# Design review of a minibinder against a Bacillota ribosomal protein domain

The target was a ribosomal protein eL8/eL30/eS12/Gadd45 domain-containing protein from Bacillota.

Target sequence: MSLDEIRNCNSKVIGTKQVKKAITKGLTKKVYIASDAEPHIINSLVETCKAHQTNYEMVEKMELLGSACGIDVGSATVALLYD

Starting binder sequence: DDDDEILLLLTRALTLKAKQALFIAMLSKKDYEETFRIKVRTKSGREETFDYTVKVGIVNGRWTAILYDDEGKPDAQVVAKPGFLKRALYNKLQ

The predicted pose of the binder on its target:
């Protein structure tokens, strides 16, 4: 269980709609969701991941996801795409 | 296929807009709202436009930007990390 996967991935998507589209098209390697994000965002992503049997992992804080992405902000979700 | 390129280009544009909106709100110490259009263009020349609204305010003690799609649904959530304003101001002076 390591955020290094995020740091090492070159193709990352944020945004609930964009992540769901990537999941539906089979482009998604793994999805990370922050537990401190808005509940409707969390629930929507988890439902979509389960429906498509997409690998996902909960992370405690949005700041952790942002730091792993190398950005100045925290993010509610990050999807890693296949290269 | 151009679809994955569109997703990546849009992610980059939304991240930049969210950071800009956070910067404006934090500098003014006021909530901020903006409706904007993003145009992305793939290497093959395919163009797509997306309409969004960003709303920035303090949520649970953190400056937070929420991006809403053209149906009014929250699509992305971004929070300012400690020191964000200082770092953003420093970069502008470069």
């Amino acid at each position: 269980m390591s955020l290094d996967e995020i740091r090492n991935c070159n193709s990352k998507v944020i945004g609930t709609k964009q992540v769901k589209k990537a999941i539906t098209k089979g482009l998604t390697k793994k999805v990370y969701i922050a537990s401190d994000a808005e509940p409707h965002i969390i629930n929507s992503l988890v439902e979509t991941c389960k429906a498509h049997q997409t690998n996902y992992e909960m992370v405690e804080k949005m700041e952790l996801l942002g730091s792993a992405c190398g950005i100045d902000v925290g993010s509610a979700t990050v999807a890693l795409l296949y290269d | 296929d151009d679809d994955d390129e569109i997703l990546l280009l849009l992610t980059r544009a939304l991240t930049l807009k969210a950071k800009q909106a956070l910067f404006i709100a934090m500098l003014s110490k006021k909530d901020y709202e903006e409706t904007f259009r993003i145009k992305v263009r793939t290497k093959s020349g395919r163009e797509e436009t997306f309409d969004y609204t960003v709303k920035v305010g303090i949520v649970n003690g953190r400056w937070t930007a929420i991006l809403y799609d053209d149906e009014g649904k929250p699509d992305a959530q971004v929070v300012a990390k400690p020191g964000f304003l200082k770092r953003a101001l420093y970069n502008k002076l470069q």

All structures and effects here were computed, with each verdict resting on a predicted interface and none on an experiment.

1. Were the binder to take on p.Lys81Ala, the predicted result would be no change in binding. In the starting design, the first incumbent, loop residue Lys81 lay against target Glu63, Asp72 and Val73 and hydrogen-bonded to Ser67 and the Ile71 backbone. Alanine only grazed Asp72 and Val73. New contacts from binder Thr15 to target Ile71 and binder Arg87 to target Asp72 may have compensated. The incumbent stayed.

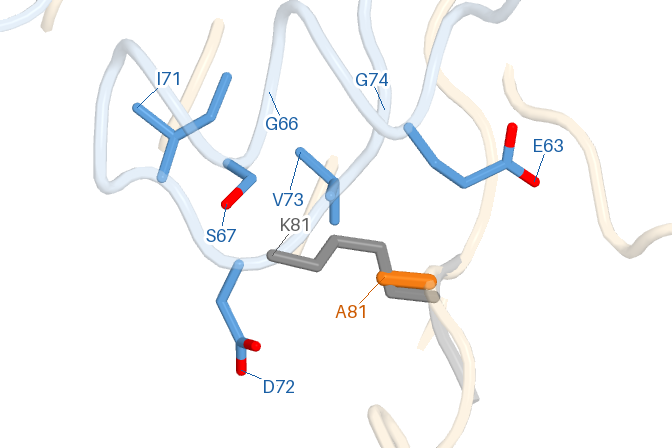
The p.Lys81Ala site, with the old side chain in gray, the new one in orange and target residues, including Glu63, Ser67, Asp72 and Val73, in blue. Only one of the repeated predictions is pictured each time, with dashes for its possible hydrogen bonds; the description keeps to bonds found in a majority of the models.

2. For this binder, p.Leu14Gln was modelled as binding-neutral. Leu14, in the first helix, had only brushed target Gln18, whereas glutamine hydrogen-bonded to it. Binder Tyr52 and Asp75 lost their own hydrogen bonds to Gln18, suggesting an exchange of polar partners with no net benefit. The mutation was not kept.

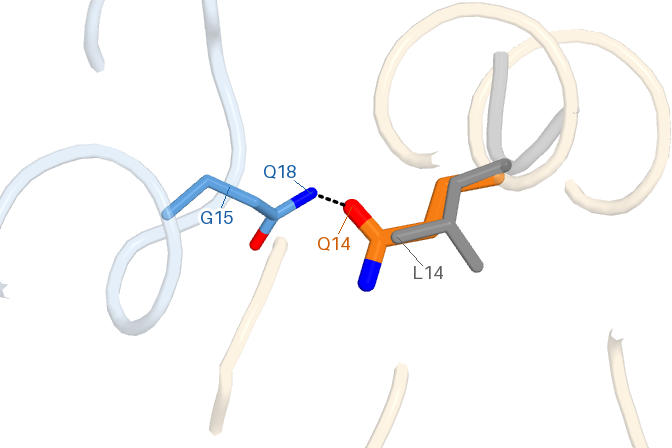
The p.Leu14Gln mutation beside target Gly15 and Gln18.

3. The p.Lys19Val candidate was expected to bind about as well as the incumbent. Both side chains rested against target Val73 from the first helix, and binder Arg87 gained a contact with target Asp72. The Val73 contact probably relied on lysine's hydrocarbon stem, for which valine could substitute. Lys19 was retained.

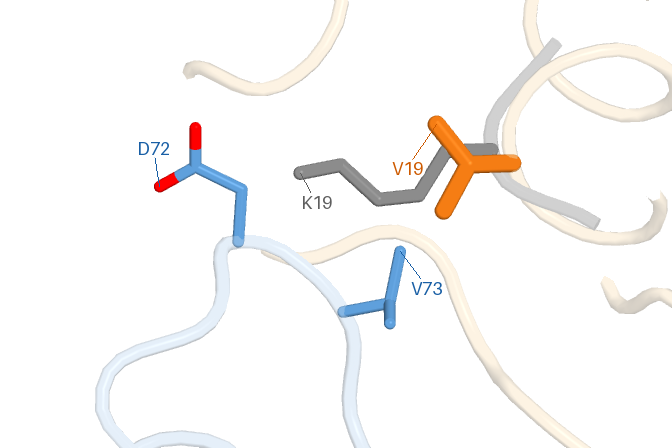
The p.Lys19Val mutation with target Asp72 and Val73.

4. In the predictions, p.Pro74Gln appeared to compromise binding. Pro74, in the loop before the binder's fourth strand, made only glancing contact with target Thr16, Glu38 and Ile41. The candidate could not be placed reliably on the target and was dropped. Such light contacts did not explain the loss, though proline's rigidity may have helped position the strand.

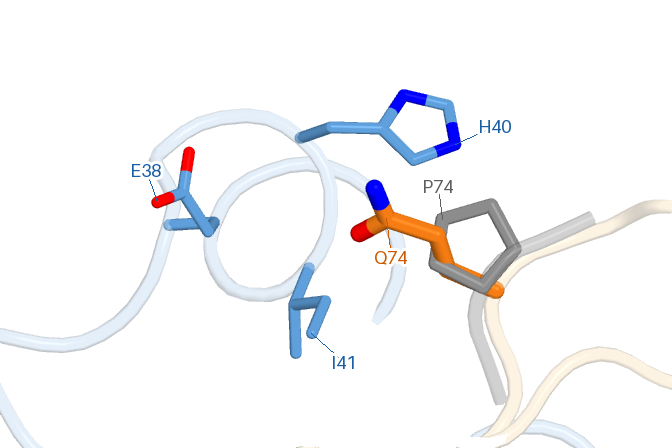
The p.Pro74Gln site near target Glu38, His40 and Ile41.

5. Within the binder, p.Ser28Thr did not alter the computed affinity. Neither residue at this first-helix position made a lasting contact with the target. Elsewhere, binder Asp69 and Arg87 gained packing against target Lys17 and Asp72, respectively, while binder Asp75 lost its hydrogen bond to target Gln18. The incumbent stood.

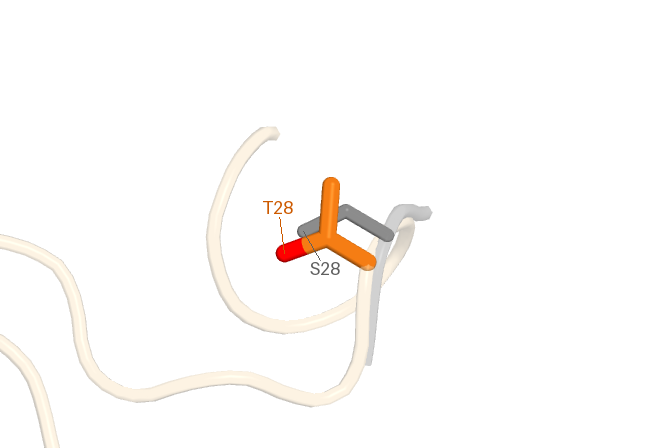
The p.Ser28Thr site, with no target residue close enough to draw.

6. In a word, the prediction for p.Lys81Thr was neutral. Threonine still touched target Glu63 and Val73 and hydrogen-bonded to the Asp72 backbone, giving up lysine's bonds to Ser67 and Ile71. Binder Lys19 took up a bond to the target Ile71 backbone, and binder Thr15 and Arg87 gained the same contacts as with alanine. Lys81 again seemed replaceable, but it stayed.

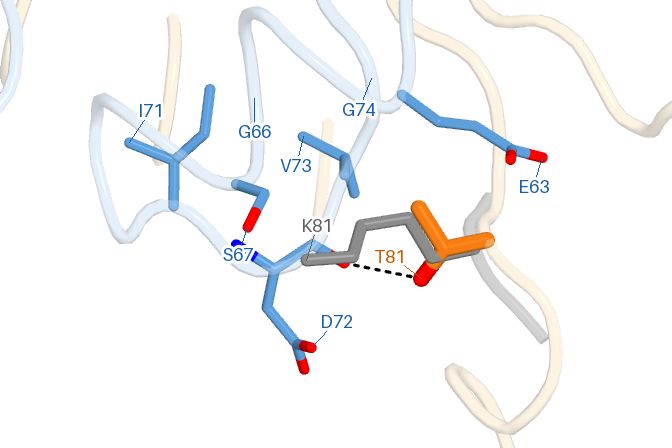
The p.Lys81Thr mutation among target Glu63, Ser67, Ile71, Asp72 and Val73.

7. Were the binder to carry p.Leu22Arg, a large loss of binding would be expected. Leu22, in the first helix, had only skimmed target Val73, and the arginine candidate had no dependable bound arrangement. That faint contact could not account for the drop; a long, charged side chain may have disturbed nonpolar packing there or within the binder. Leucine remained.

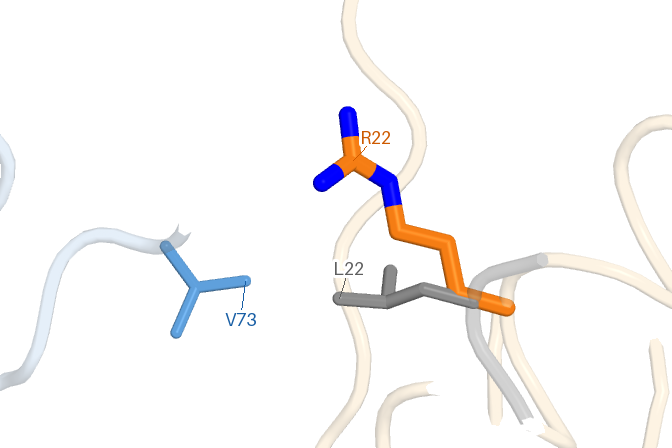
The p.Leu22Arg candidate laid onto the earlier design's pose, beside target Val73.

8. For this binder, p.Gln77His was predicted to hinder binding. Gln77, on the fourth strand, nestled among target Ala37, Glu38, Met62 and Ala76, hydrogen-bonded to the Glu38 backbone and paired its main chain with that of Ala76. With histidine, the binder's placement was uncertain. A rigid ring plausibly could not reproduce glutamine's fit, and the candidate was set aside.

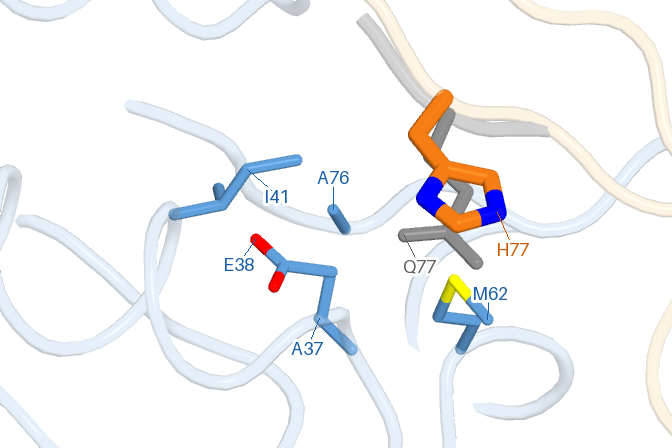
The p.Gln77His mutation among target Ala37, Glu38, Ile41, Met62 and Ala76.

9. The p.Phe84Val candidate was predicted to bind less avidly than the incumbent. From the second helix, Phe84 had leaned on target Asp72 and Val73, whereas valine scarcely reached Asp72 and lost Val73. The smaller side chain was still hydrophobic but probably too short to cover this surface. Phenylalanine was kept.

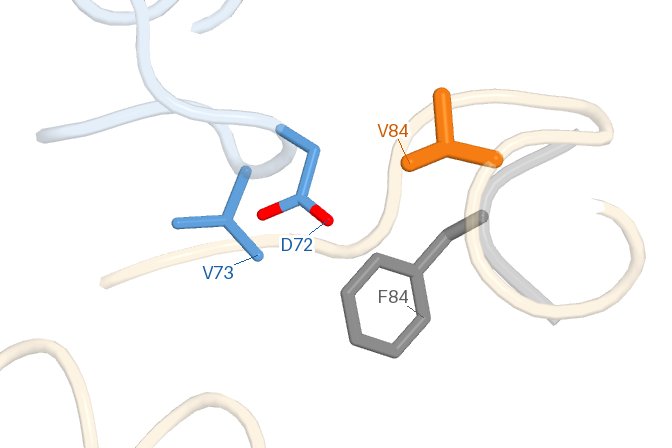
The p.Phe84Val site with target Asp72 and Val73.

10. As modelled, p.Gln77Asn appeared to compromise binding severely. No trustworthy complex emerged, so the new contacts were unknown. Asparagine offered the same amide on a chain one methylene shorter, and may have been unable to reach the target Glu38 backbone while filling the space by Met62 and Ala76. The incumbent held.

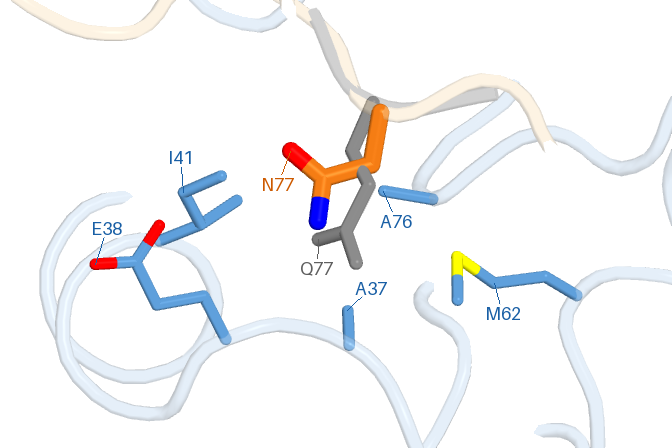
The p.Gln77Asn site with target Ala37, Glu38, Ile41, Met62 and Ala76.

11. The p.Arg62Val change left the binder's predicted affinity about the same. Arg62, on the third strand, had formed salt bridges with target Asp36 and Glu63, and valine made no persistent target contact. Those bridges may have been worth little, as is common when charged groups must shed water to pair. The mutation was not carried forward.

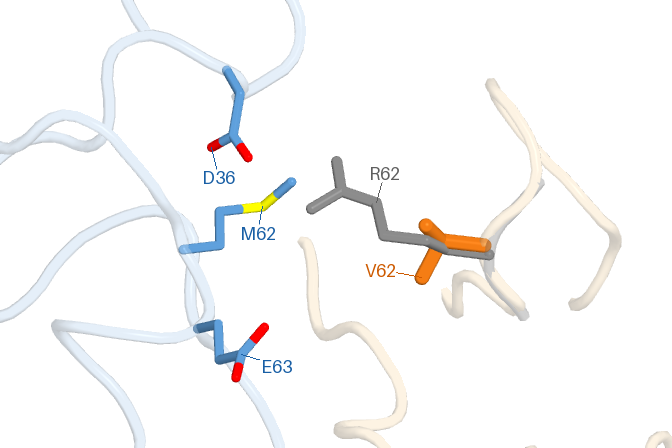
The p.Arg62Val mutation near target Asp36, Met62 and Glu63.

12. Summed up in a word, the computed effect of p.Leu9Gln was neutral. Neither side chain engaged the target consistently from this first-helix position. Binder Val78 gained contact with target Ser75, binder Arg46 approached the like-charged target Lys21, and binder Asp75 lost its bond to target Gln18. These shifts were apparently minor or offsetting, and the incumbent remained.

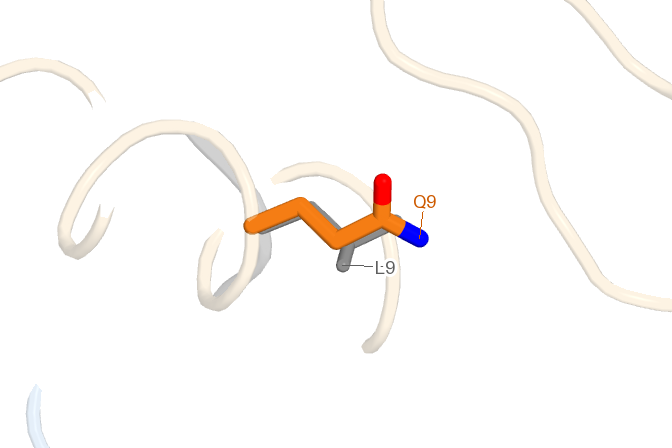
The p.Leu9Gln site, with no target residue near enough to be shown.

13. Were the binder to take on p.Gln77Asp, the modelled result would be a large loss of binding. This candidate also lacked a reliable position on the target. Aspartate shared asparagine's short reach and would have brought a negative charge near target Glu38. Since neutral asparagine also fared far worse, lost reach was the simpler inference, with histidine suggesting that shape mattered too. Gln77 stayed.

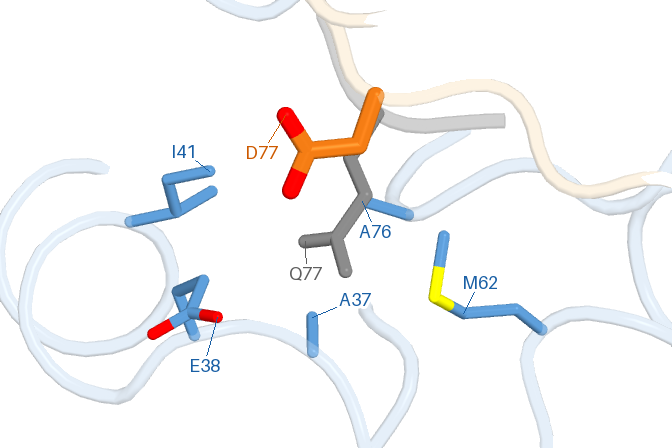
The p.Gln77Asp mutation beside target Ala37, Glu38, Ile41, Met62 and Ala76.

14. For this binder, p.Val78Phe was predicted to help binding greatly. Valine, on the fourth strand, had contacted only target Val73, while phenylalanine also reached Ile14 and Ser75, probably filling a largely nonpolar gap. Binder Asp69 gained packing and Glu71 a salt bridge with target Lys17, and binder Val79 met target Glu63. Binder Asp75 lost its bond to target Gln18. This candidate became the incumbent.

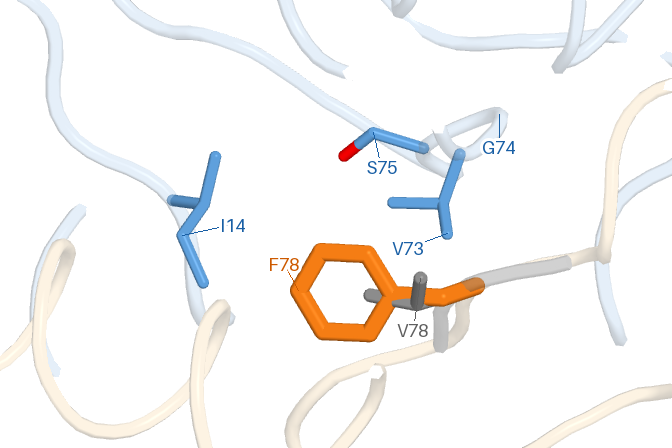
The p.Val78Phe mutation with target Ile14, Val73, Gly74 and Ser75.

15. The p.Thr15Ile candidate was expected to bind more avidly than the Phe78 incumbent. Threonine, in the first helix, had hardly met target Ile14 and Ile71, whereas isoleucine settled against both. Trading a hydroxyl for more hydrocarbon likely suited these aliphatic partners. Binder Asp75 regained its bond to target Gln18, and binder Lys19 lost its contact with target Val73 in this model. Ile15 was carried forward with Phe78.

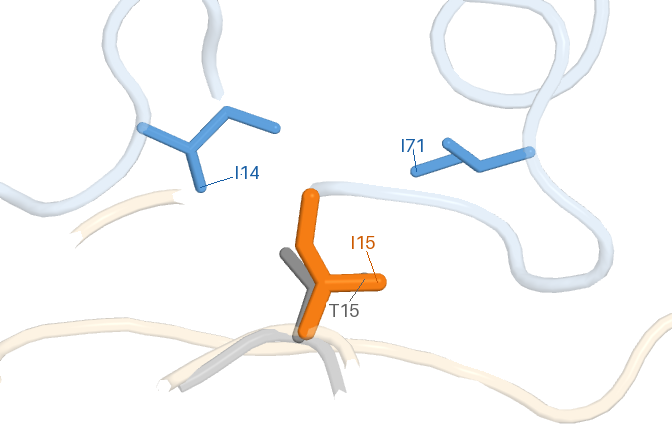
The p.Thr15Ile site beside target Ile14 and Ile71.

16. In the predictions, p.Leu7Met appeared to boost binding over the incumbent carrying Ile15 and Phe78. Both first-helix side chains sat against target Val13, Gln18, Lys21 and Ala22. Binder Asp4 lost contact with target Leu27, and binder Tyr52 and Asp75 lost their bonds to target Gln18. The contacts thus did not explain the gain, although flexible, unbranched methionine may have fitted the same site better. The mutation was kept.

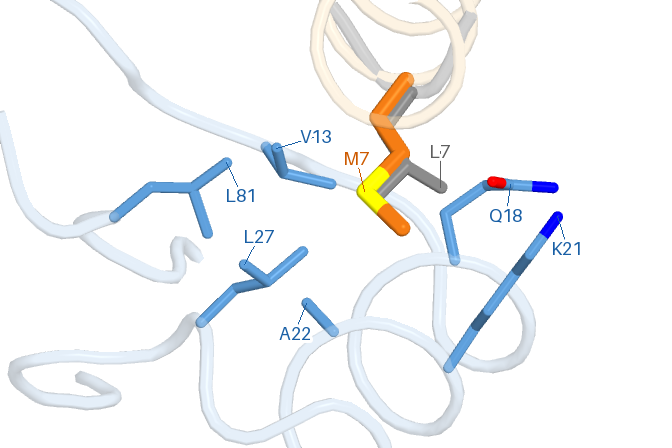
The p.Leu7Met mutation among target Val13, Gln18, Lys21, Ala22, Leu27 and Leu81.

The best design overall was p.Leu7Met/p.Thr15Ile/p.Val78Phe, which had a confidently modelled interface and was predicted to bind far better than the start.

Final binder sequence: DDDDEIMLLLTRALILKAKQALFIAMLSKKDYEETFRIKVRTKSGREETFDYTVKVGIVNGRWTAILYDDEGKPDAQFVAKPGFLKRALYNKLQ

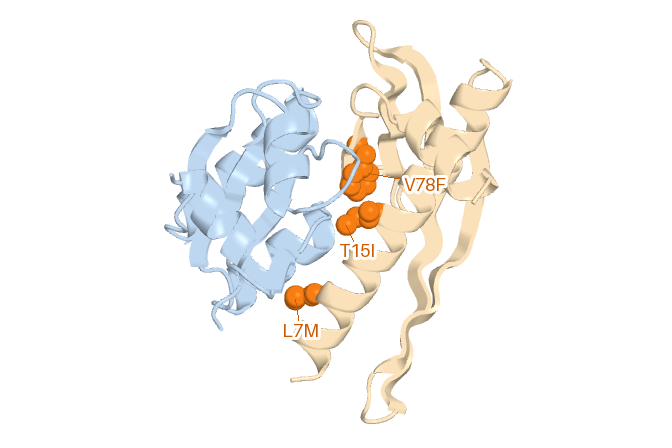
The whole final complex, with the target in pale blue, the binder in pale orange and the side chains changed by p.Leu7Met/p.Thr15Ile/p.Val78Phe as orange spheres.

The predictions favored a binder that covered target Ile14, Ile71 and Val73 with substantial hydrophobic side chains: phenylalanine at binder positions 78 and 84, and isoleucine at 15. They also preferred methionine at 7, against target Val13 and the neighboring helix, and glutamine at 77, within reach of the target Glu38 backbone. Binder Asp75, Gln77 and Val79 paired their backbones with target Thr16, Ala76 and Gly74, respectively. Binder Thr11 bonded to the target Ile14 backbone, and the binder's acidic loop at 69 to 71 met target Lys17, although positions 11, 69 to 71, 75 and 79 were never varied.

The binder's charged side chains at 19, 62 and 81 seemed individually dispensable, as did its hydrogen bonds to target Gln18. The predictions argued against shortening or reshaping binder Gln77, shrinking Phe84, replacing Pro74 with glutamine or putting arginine in place of Leu22.